Reshaping a nanobody against a chalcone isomerase domain

The target is a chalcone isomerase domain-containing protein from Niveibacterium.

Target sequence: MRLRIESKMLCRGLLVAAALWAGAATAAIEVDGFTFDDGDTVAGQKLVLNGAAPSQILSSKATVVGLYMAQKANTPEAAFAAKGAKRLRMVALKEISAKDLATVLLDRIKQNATREEVENNILQLAALGAAFNSRSKLVKGDVVTLDWLPTPKTTEIRINNELATQPIQGDGFYPIIMKVWMGPKVRANTRNGLLGIPN

Starting nanobody, numbered sequentially like the target: EVQLQESGGGLVQAGGSLRLSCAASGSIFDIMLMGWYRQAPGKQREVVAVILPGGRRVYVDSVKGRFTISRDNAKNTVYLQMNSLKPEDTAVYYCNVWYYDKFLSMEWGKGTLVTVSS

A model of the two together, with the target as the first chain:
């Protein structure tokens, strides 16, 4: 009587294989050898991957970036206005001067935000400028996260999961940070990739 | 290339005052944005005050009413007047500049130590 044991093992084996295959096949986006999982958690809020793209530093492809939000958005304006926590995850593809990174981030904000937005958030921009001072450089695989927490209305910047600056107060700043990768003067492949739009 | 030199740090009793200076060298324009930051032992560097090219001054809440940022464009120098000092103001103080309009440059000084004793 061999038939009962074989049928139970076949049913369990098929369910386990199907569940693993379906979850693994649809979960993540790979950009330049780095994987962005399809979900994340910030301040206890579950987020979904909105999109991912490469990004340049000083005319060199030096980072990949992923945007996580509570819900998907496919326009910059909808992404800026989206409610809930947000995460920008930036991964270094190679060695990057910390000074050059800070300078490029601030310059892209200046190019993509209005003068009024910049001046109204100047303390926050100054804090971003200091965020990388604990080191001379980033190396390949280093991760920067820029998190929006709606309560208590702060931006948190981490390098390899360690706080890089004190939490930055104000609800006007994080949309300005998002313009680094999704502003009007950003390369279309970076902006579209973060918005989940085909190139 | 711009080089920055901070001065005026030292040891002071709580309730005392210090004036920090940051002189910029090299070829710079009056349109520079300048700031003061501080870094306490074991903590991240934090912004203290910023002065915009038009002369607008912005402070973090912890120093409002006690600290005054100012600049002398003829000398390419920014100042931080620190009054009513507290032990929690103990830090290395750094100045920085970044070009507001044209340049991708962000420059830092070497820092000056301020110690506030109880």
């Amino acid at each position: 009587m061999r038939l009962r044991i074989e049928s139970k093992m076949l049913c369990r084996g098929l369910l386990v294989a199907a569940a693993l295959w379906a979850g693994a096949a649809t979960a993540a986006i790979e950009v330049d050898g780095f994987t962005f999982d399809d979900g994340d958690t910030v301040a206890g809020q579950k987020l979904v991957l909105n999109g991912a793209a490469p990004s340049q530093i000083l005319s060199s492809k030096a980072t990949v970036v992923g945007l996580y939000m509570a819900q998907k958005a496919n326009t910059p304006e909808a992404a800026f206005a989206a409610k809930g926590a947000k995460r920008l995850r930036m991964v270094a593809l190679k060695e990057i001067s910390a000074k050059d990174l800070a300078t490029v981030l601030l310059d892209r904000i200046k190019q993509n935000a209005t003068r009024e937005e910049v001046e109204n958030n100047i303390l926050q921009l100054a804090a971003l400028g200091a965020a990388f001072n604990s080191r001379s450089k980033l190396v390949k695989g280093d991760v920067v996260t820029l998190d929006w927490l709606p309560t208590p209305k702060t931006t948190e910047i981490r390098i390899n999961n360690e706080l890089a600056t004190q939490p930055i107060q104000g609800d006007g700043f994080y949309p300005i940070i998002m313009k680094v990768w999704m502003g009007p003067k950003v390369r279309a492949n970076t902006r579209n990739g973060l918005l989940g739009i085909p190139n | 290339e711009v080089q920055l030199q901070e001065s005026g740090g030292g040891l002071v009793q709580a309730g005392g005052s210090l004036r920090l200076s940051c002189a910029a060298s090299g070829s710079i324009f009056d349109i520079m944005l300048m700031g003061w930051y501080r870094q306490a032992p074991g903590k991240q560097r934090e912004v203290v005050a910023v002065i915009l090219p038009g002369g607008r001054r912005v402070y973090v809440d912890s120093v409002k009413g006690r600290f005054t940022i100012s600049r002398d464009n003829a000398k390419n120098t920014v100042y931080l007047q620190m009054n009513s000092l507290k032990p929690e103001d103990t830090a290395v103080y750094y100045c920085n500049v970044w070009y507001y309009d044209k340049f991708l440059s962000m420059e830092w000084g070497k820092g000056t130590l301020v110690t506030v004793s109880s």

Every structure and binding outcome here is computed, not measured.

The first mutant is Y59E+D101E. The binder's Tyr59 grazes target Leu123, and its Asp101 forms a salt bridge with target Arg115. The predicted verdict is inconsequential, so the starting design remains the running best. Glu59 still grazes Leu123, while Glu101 gives up the bridge and only brushes target Lys110, suggesting that the bridge is dispensable.

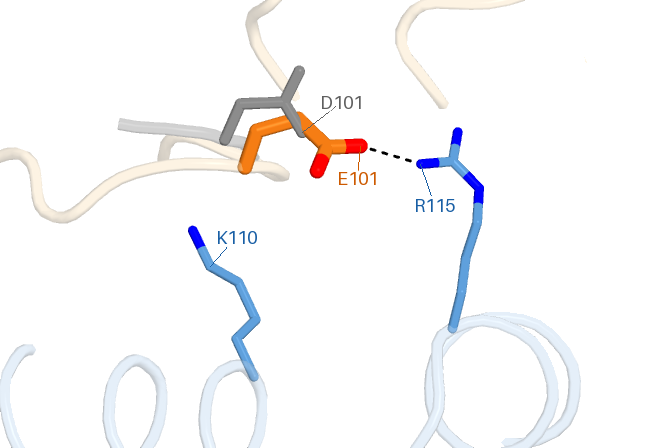
D101E near target Lys110 and Arg115, with the old side chain gray, the new one orange and target residues blue. Only one of the repeated predictions is pictured each time, with dashes for its possible hydrogen bonds; the text follows the consensus of the predictions, so the two can differ.

L33P+L104P replaces Leu33 in CDR1, which rests against target Ile122, and Leu104 in CDR3, which meets target Asp107. With both applied, binding is presumably reduced. Pro33 has no lasting target contact, and Pro104 shifts to target Leu106. Lost hydrophobic contact or proline's constraint on the backbone could be responsible.

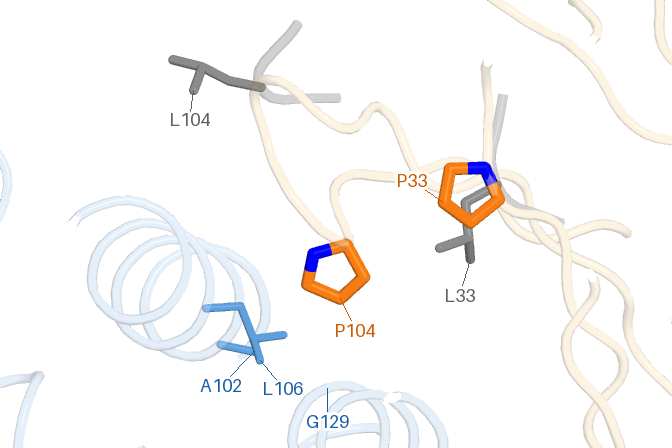
L104P and L33P near target Ala102, Leu106 and Gly129, with the old binder laid onto the new pose.

V50W+L104Q changes the binder's Val50, another neighbor of target Ile122, and again Leu104 beside target Asp107. Compared with the running best, it produces far looser predicted binding. Trp50 reaches target Ile122, Leu123 and Ala126, while Gln104 loses touch with the target. The large ring may crowd a space that suits valine, though the glutamine could share the blame.

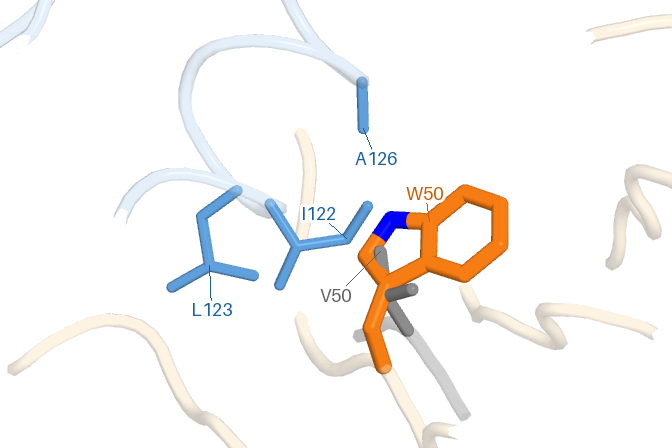
V50W with target Ile122, Leu123 and Ala126.

In L104I+M106Q, the binder gives up Leu104, next to target Asp107, and Met106, which lies against target Leu106 and Gly129. The pair is predicted to preserve affinity. Ile104 now meets target Leu106, and Gln106 hydrogen-bonds to the backbone of Gly129. The new contacts may simply offset the old ones.

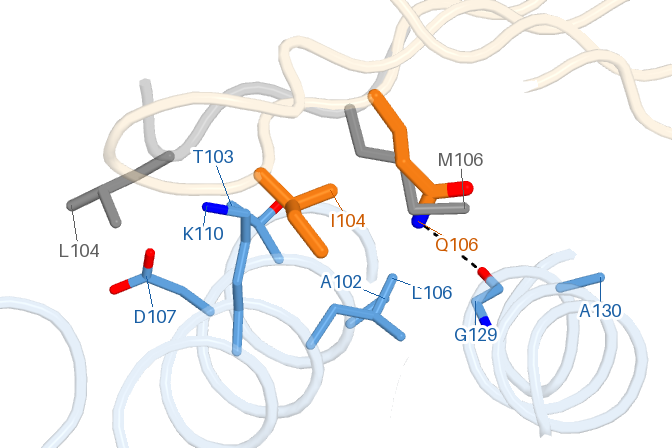
M106Q and L104I with target residues including Leu106, Asp107 and Gly129.

Next comes Y100M+S105G. The binder's Tyr100 touches target Arg115 and hydrogen-bonds to target Glu119 and, through its backbone, Lys110; its Ser105 skims target Thr103. In the prediction, this form performs on a par with the running best. Gly105 still skims Thr103, and Met100 keeps only the backbone bond, so the tyrosine ring seems to add little here.

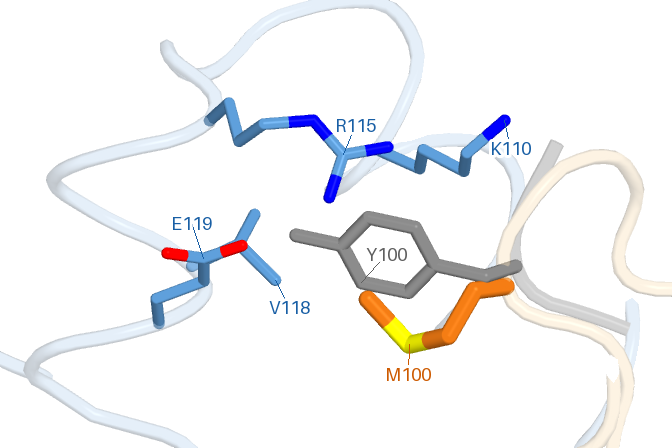
Y100M with target Lys110, Arg115, Val118 and Glu119.

L52F+R56Y alters CDR2, where Leu52 sits against target Glu119 and Ile122, and Arg56 hydrogen-bonds to the backbone of Glu119. The predicted effect on binding is negative. Phe52 keeps both neighbors, but Tyr56 finds no stable partner, and the binder's Val60 and Tyr100 slip off target Leu123 and Arg115. Two new rings may fit poorly together, but the contacts don't settle the cause.

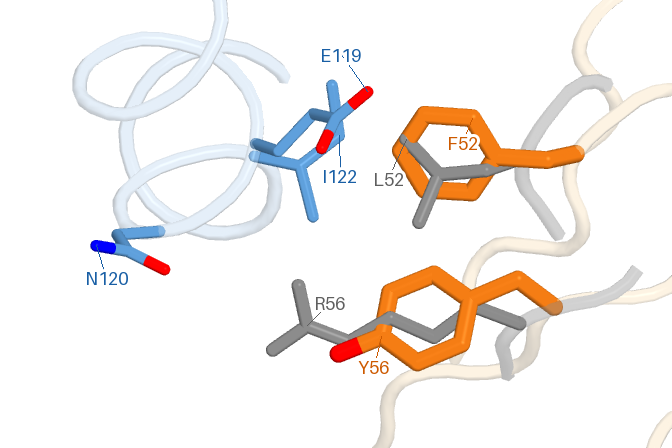
L52F and R56Y with target Glu119, Asn120 and Ile122.

V50F+W98I swaps Val50, beside target Ile122, and Trp98, which spans target Leu106 and Ile122. The computed verdict is strongly detrimental. Phe50 moves to target Ala126, Ile98 makes no lasting contact, and the binder's Tyr100 loses its backbone bond to target Lys110. Isoleucine is probably too short to cover the tryptophan's hydrophobic patch, and this is another large drop with a ring at position 50, so either could matter.

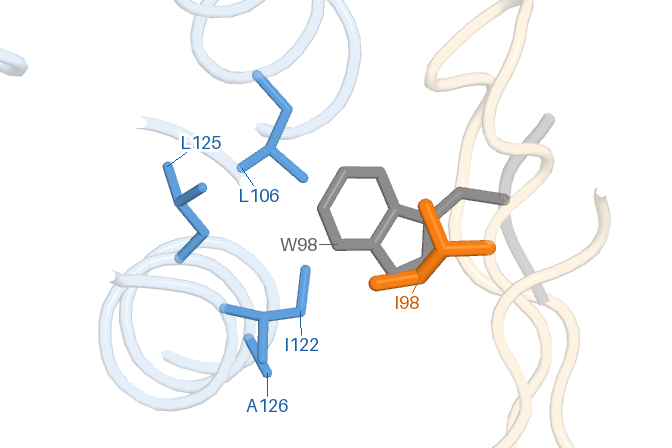
W98I with target Leu106, Ile122, Leu125 and Ala126.

R56L+M106L removes the binder's Arg56, bonded to the backbone of target Glu119, and Met106, which touches target Leu106 and Gly129. With these substitutions, binding is presumably maintained. Leu56 sits clear of the target, and the binder's new Leu106 retains Gly129. Losing the Arg56 bond therefore seems insufficient to explain the L52F+R56Y result.

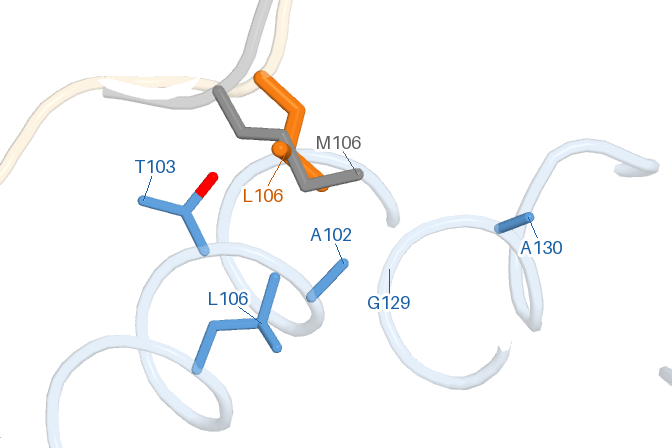
M106L with target residues including Thr103, Leu106 and Gly129.

V50A+Y59E replaces Val50, against target Ile122, and Tyr59, at the edge of target Leu123. It produces looser predicted binding than the running best. Ala50 only just reaches Ile122 and Leu123, and Glu59 keeps its glancing contact. Since Y59E was tolerated earlier, alanine is the likelier cause, perhaps leaving a gap that valine fills.

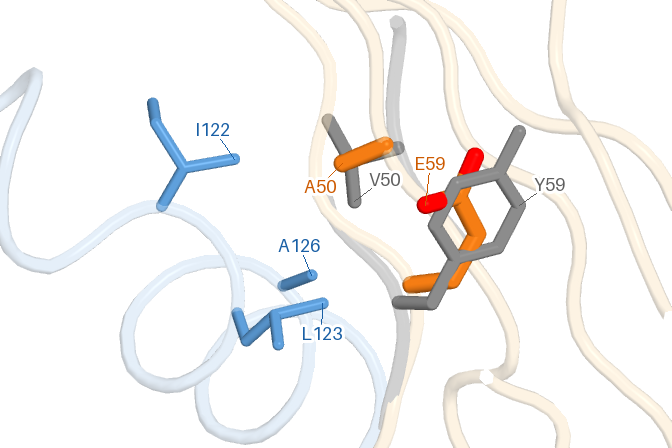
V50A and Y59E with target Ile122, Leu123 and Ala126.

L52Y+D101L changes Leu52, next to target Glu119 and Ile122, and Asp101, the partner of target Arg115. It is predicted to leave affinity about the same. Tyr52 holds on to Ile122, and Leu101 settles against target Lys110, Val118 and Leu125. That nonpolar contact may compensate for the lost bridge and for the binder's Tyr100 leaving Lys110 and Arg115.

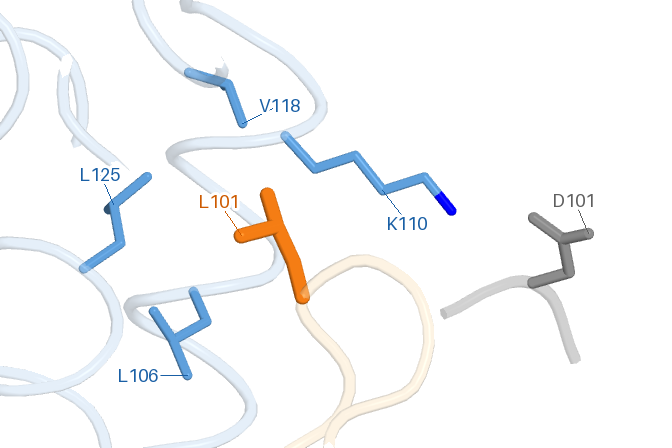
D101L with target Leu106, Lys110, Val118 and Leu125, with the old binder laid onto the new pose.

I31A+V58F pairs Ile31, which has no lasting target contact, with Val58, which touches target Ile122 and Leu123. This form is modelled to perform better than the running best and takes its place. Ala31 stays off the target, Phe58 lies against the same two residues, and the binder's Arg56 gains a salt bridge with target Glu119. The ring plausibly covers this hydrophobic helix surface more fully, although neither substitution is tested alone.

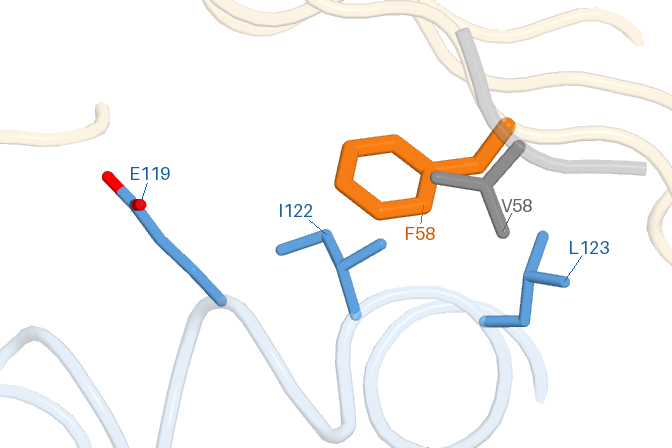
V58F with target Glu119, Ile122 and Leu123.

On that background, K102G+L104V changes Lys102 and Leu104, which now only brush target Lys110 and Thr103, respectively. The predicted effect is positive, and this becomes the running best. Gly102 grazes target Asp107, while the binder's Val104 nestles against target Leu106 and Asp107 and makes a backbone hydrogen bond to the latter. The binder's Phe103 also gains target Leu58 and Val104. A flexible glycine and a compact valine may together help CDR3 settle onto the helix.

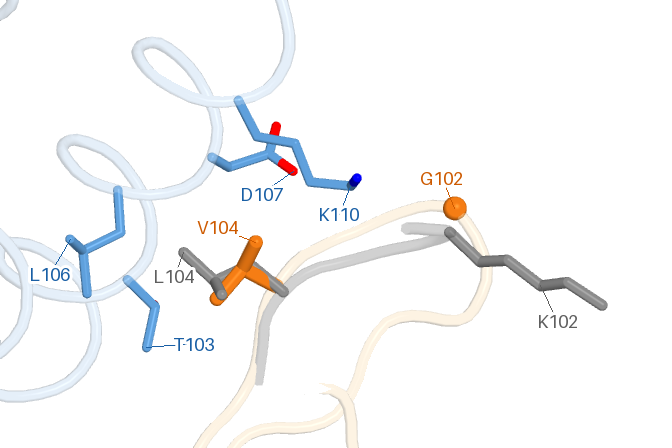
L104V and K102G with target Thr103, Leu106, Asp107 and Lys110.

F58Y+F103W enlarges two binder rings: Phe58, on target Ile122 and Leu123, and Phe103, among target Leu58, Thr103, Val104 and Asp107. The predicted verdict is little change. Tyr58 keeps its neighbors, whereas Trp103 only skims Asp107. The contacts don't explain why that loss costs so little.

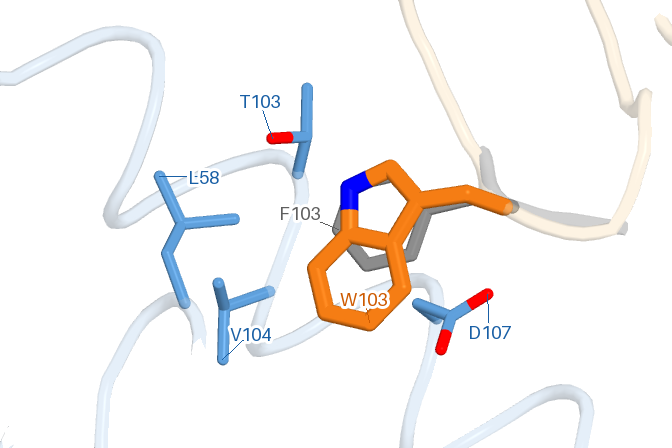
F103W with target Leu58, Thr103, Val104 and Asp107.

G102Y+M106G changes Gly102, lightly touching target Asp107, and Met106, which now meets target Thr103 and Gly129 and bonds through its backbone to target Lys99. With both in place, binding is presumably weakened. Tyr102 gains nothing, Gly106 hardly reaches Lys99, and the binder's Phe103 leaves target Leu58 and Val104. Glutamine and leucine were tolerated at position 106 earlier, so having no side chain there may hurt, as may stiffening position 102.

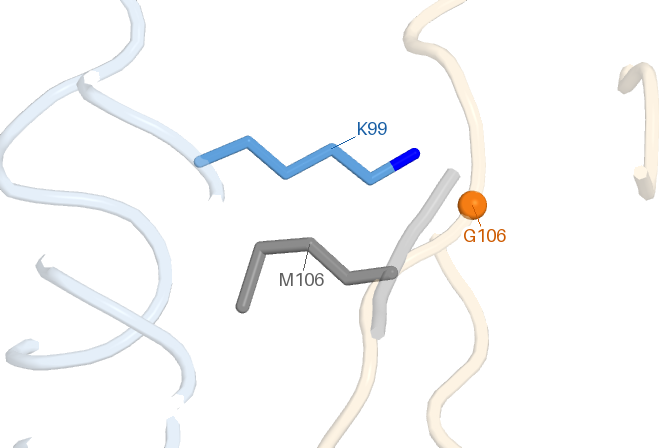
M106G near target Lys99, with the old binder laid onto the new pose.

L33F+F58W adds bulk at Leu33, against target Ile122, and Phe58, against target Ile122 and Leu123. It produces predicted binding equivalent to the running best. Phe33 extends to target Ala126 and Trp58 to target Glu119. Both sites appear to have room for larger hydrophobic groups without rewarding them.

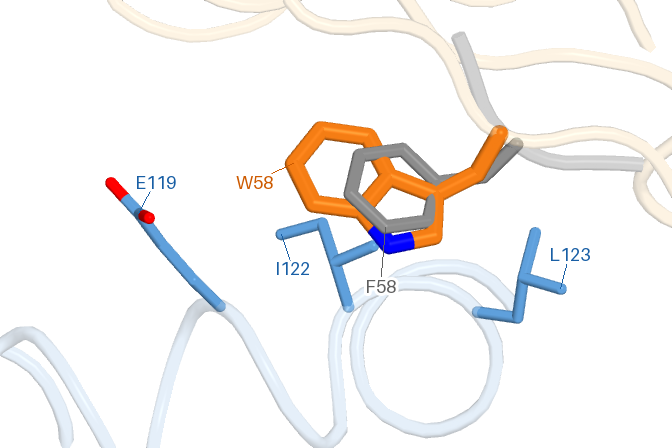
F58W with target Glu119, Ile122 and Leu123.

L52R+S105N replaces Leu52, now touching just Ile122 on the target, and Ser105, which skims target Thr103. It is expected to preserve affinity. Arg52 stays against Ile122 and adds a salt bridge with target Glu119, while Asn105 remains peripheral. The bridge may add little because the binder's Arg56 already pairs with that glutamate.

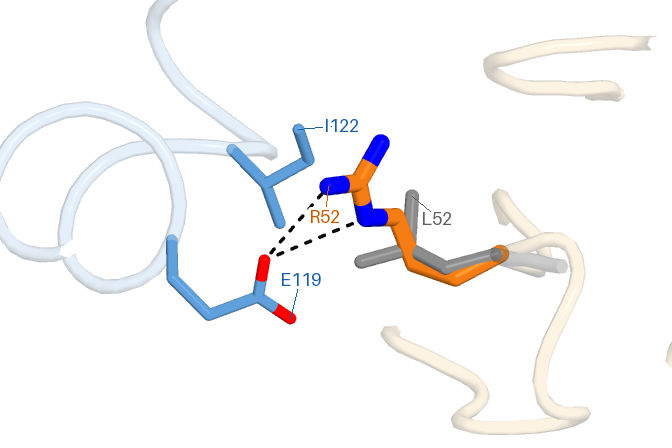
L52R with target Glu119 and Ile122.

F103Q+V104Y changes the binder's Phe103, among target Leu58, Thr103, Val104 and Asp107, and its Val104, against target Leu106 and Asp107. This form is predicted to perform worse than the running best. Gln103 only brushes Leu58 and Asp107. Tyr104 keeps the backbone bond but trades Leu106 for target Lys110, and the binder's Met106 loses target Lys99 and Thr103. Since Trp103 shed similar contacts at little cost, the bulky tyrosine displacing the loop is a plausible cause, though glutamine's polarity may contribute.

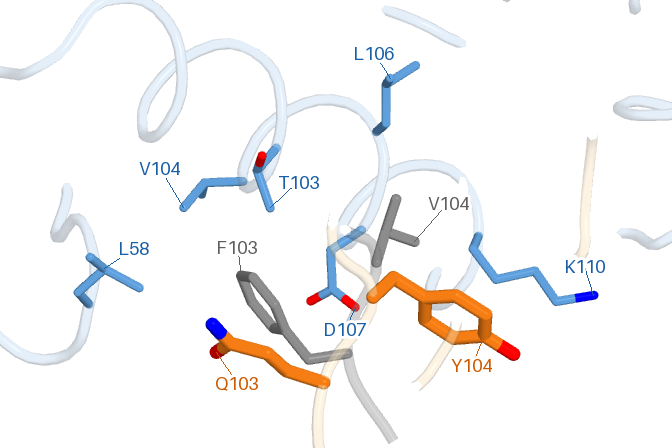
V104Y and F103Q with target Leu58, Thr103, Val104, Leu106, Asp107 and Lys110.

The best design overall is I31A+V58F+K102G+L104V, which is predicted to bind far better than the start and has a confidently modelled interface.

Final sequence: EVQLQESGGGLVQAGGSLRLSCAASGSIFDAMLMGWYRQAPGKQREVVAVILPGGRRFYVDSVKGRFTISRDNAKNTVYLQMNSLKPEDTAVYYCNVWYYDGFVSMEWGKGTLVTVSS

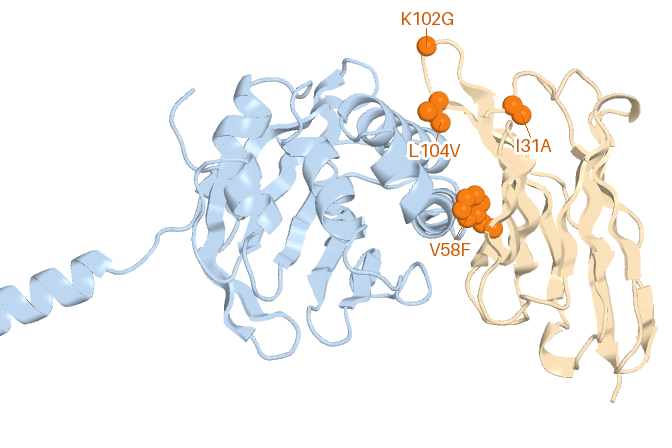
The final complex, with the target pale blue, the binder pale orange and the side chains that differ from the start as orange spheres.

The predictions favor hydrophobic cover for the target's helical residues Leu106, Ile122, Leu123, Leu125 and Ala126. On the binder, that means leucine or phenylalanine at 33, an aromatic ring at 58, and tryptophan at 98. In CDR3 they favor glycine at 102, a ring at 103, a compact valine at 104 with its backbone bonded to target Asp107, and a side chain such as methionine at 106. Because substitutions came in pairs, these preferences remain inferences.

Around that core, the binder's Tyr37 and Gln44 hydrogen-bond to the backbone of target Ala126 and Leu163, its Trp108 meets target Ala130, and its Glu107 pairs with target Lys99, though none was varied. Binder positions 52, 59, 101 and 105 look tolerant, and salt bridges to target Arg115 or Glu119 appear optional.

The predictions argue for keeping valine at binder position 50, since both larger and smaller residues accompanied losses, even though it is not among the final design's main contacts. They also disfavor the pairs that put prolines at 33 and 104, rings at both 52 and 56, isoleucine at 98, glycine at 106, or glutamine and tyrosine at 103 and 104.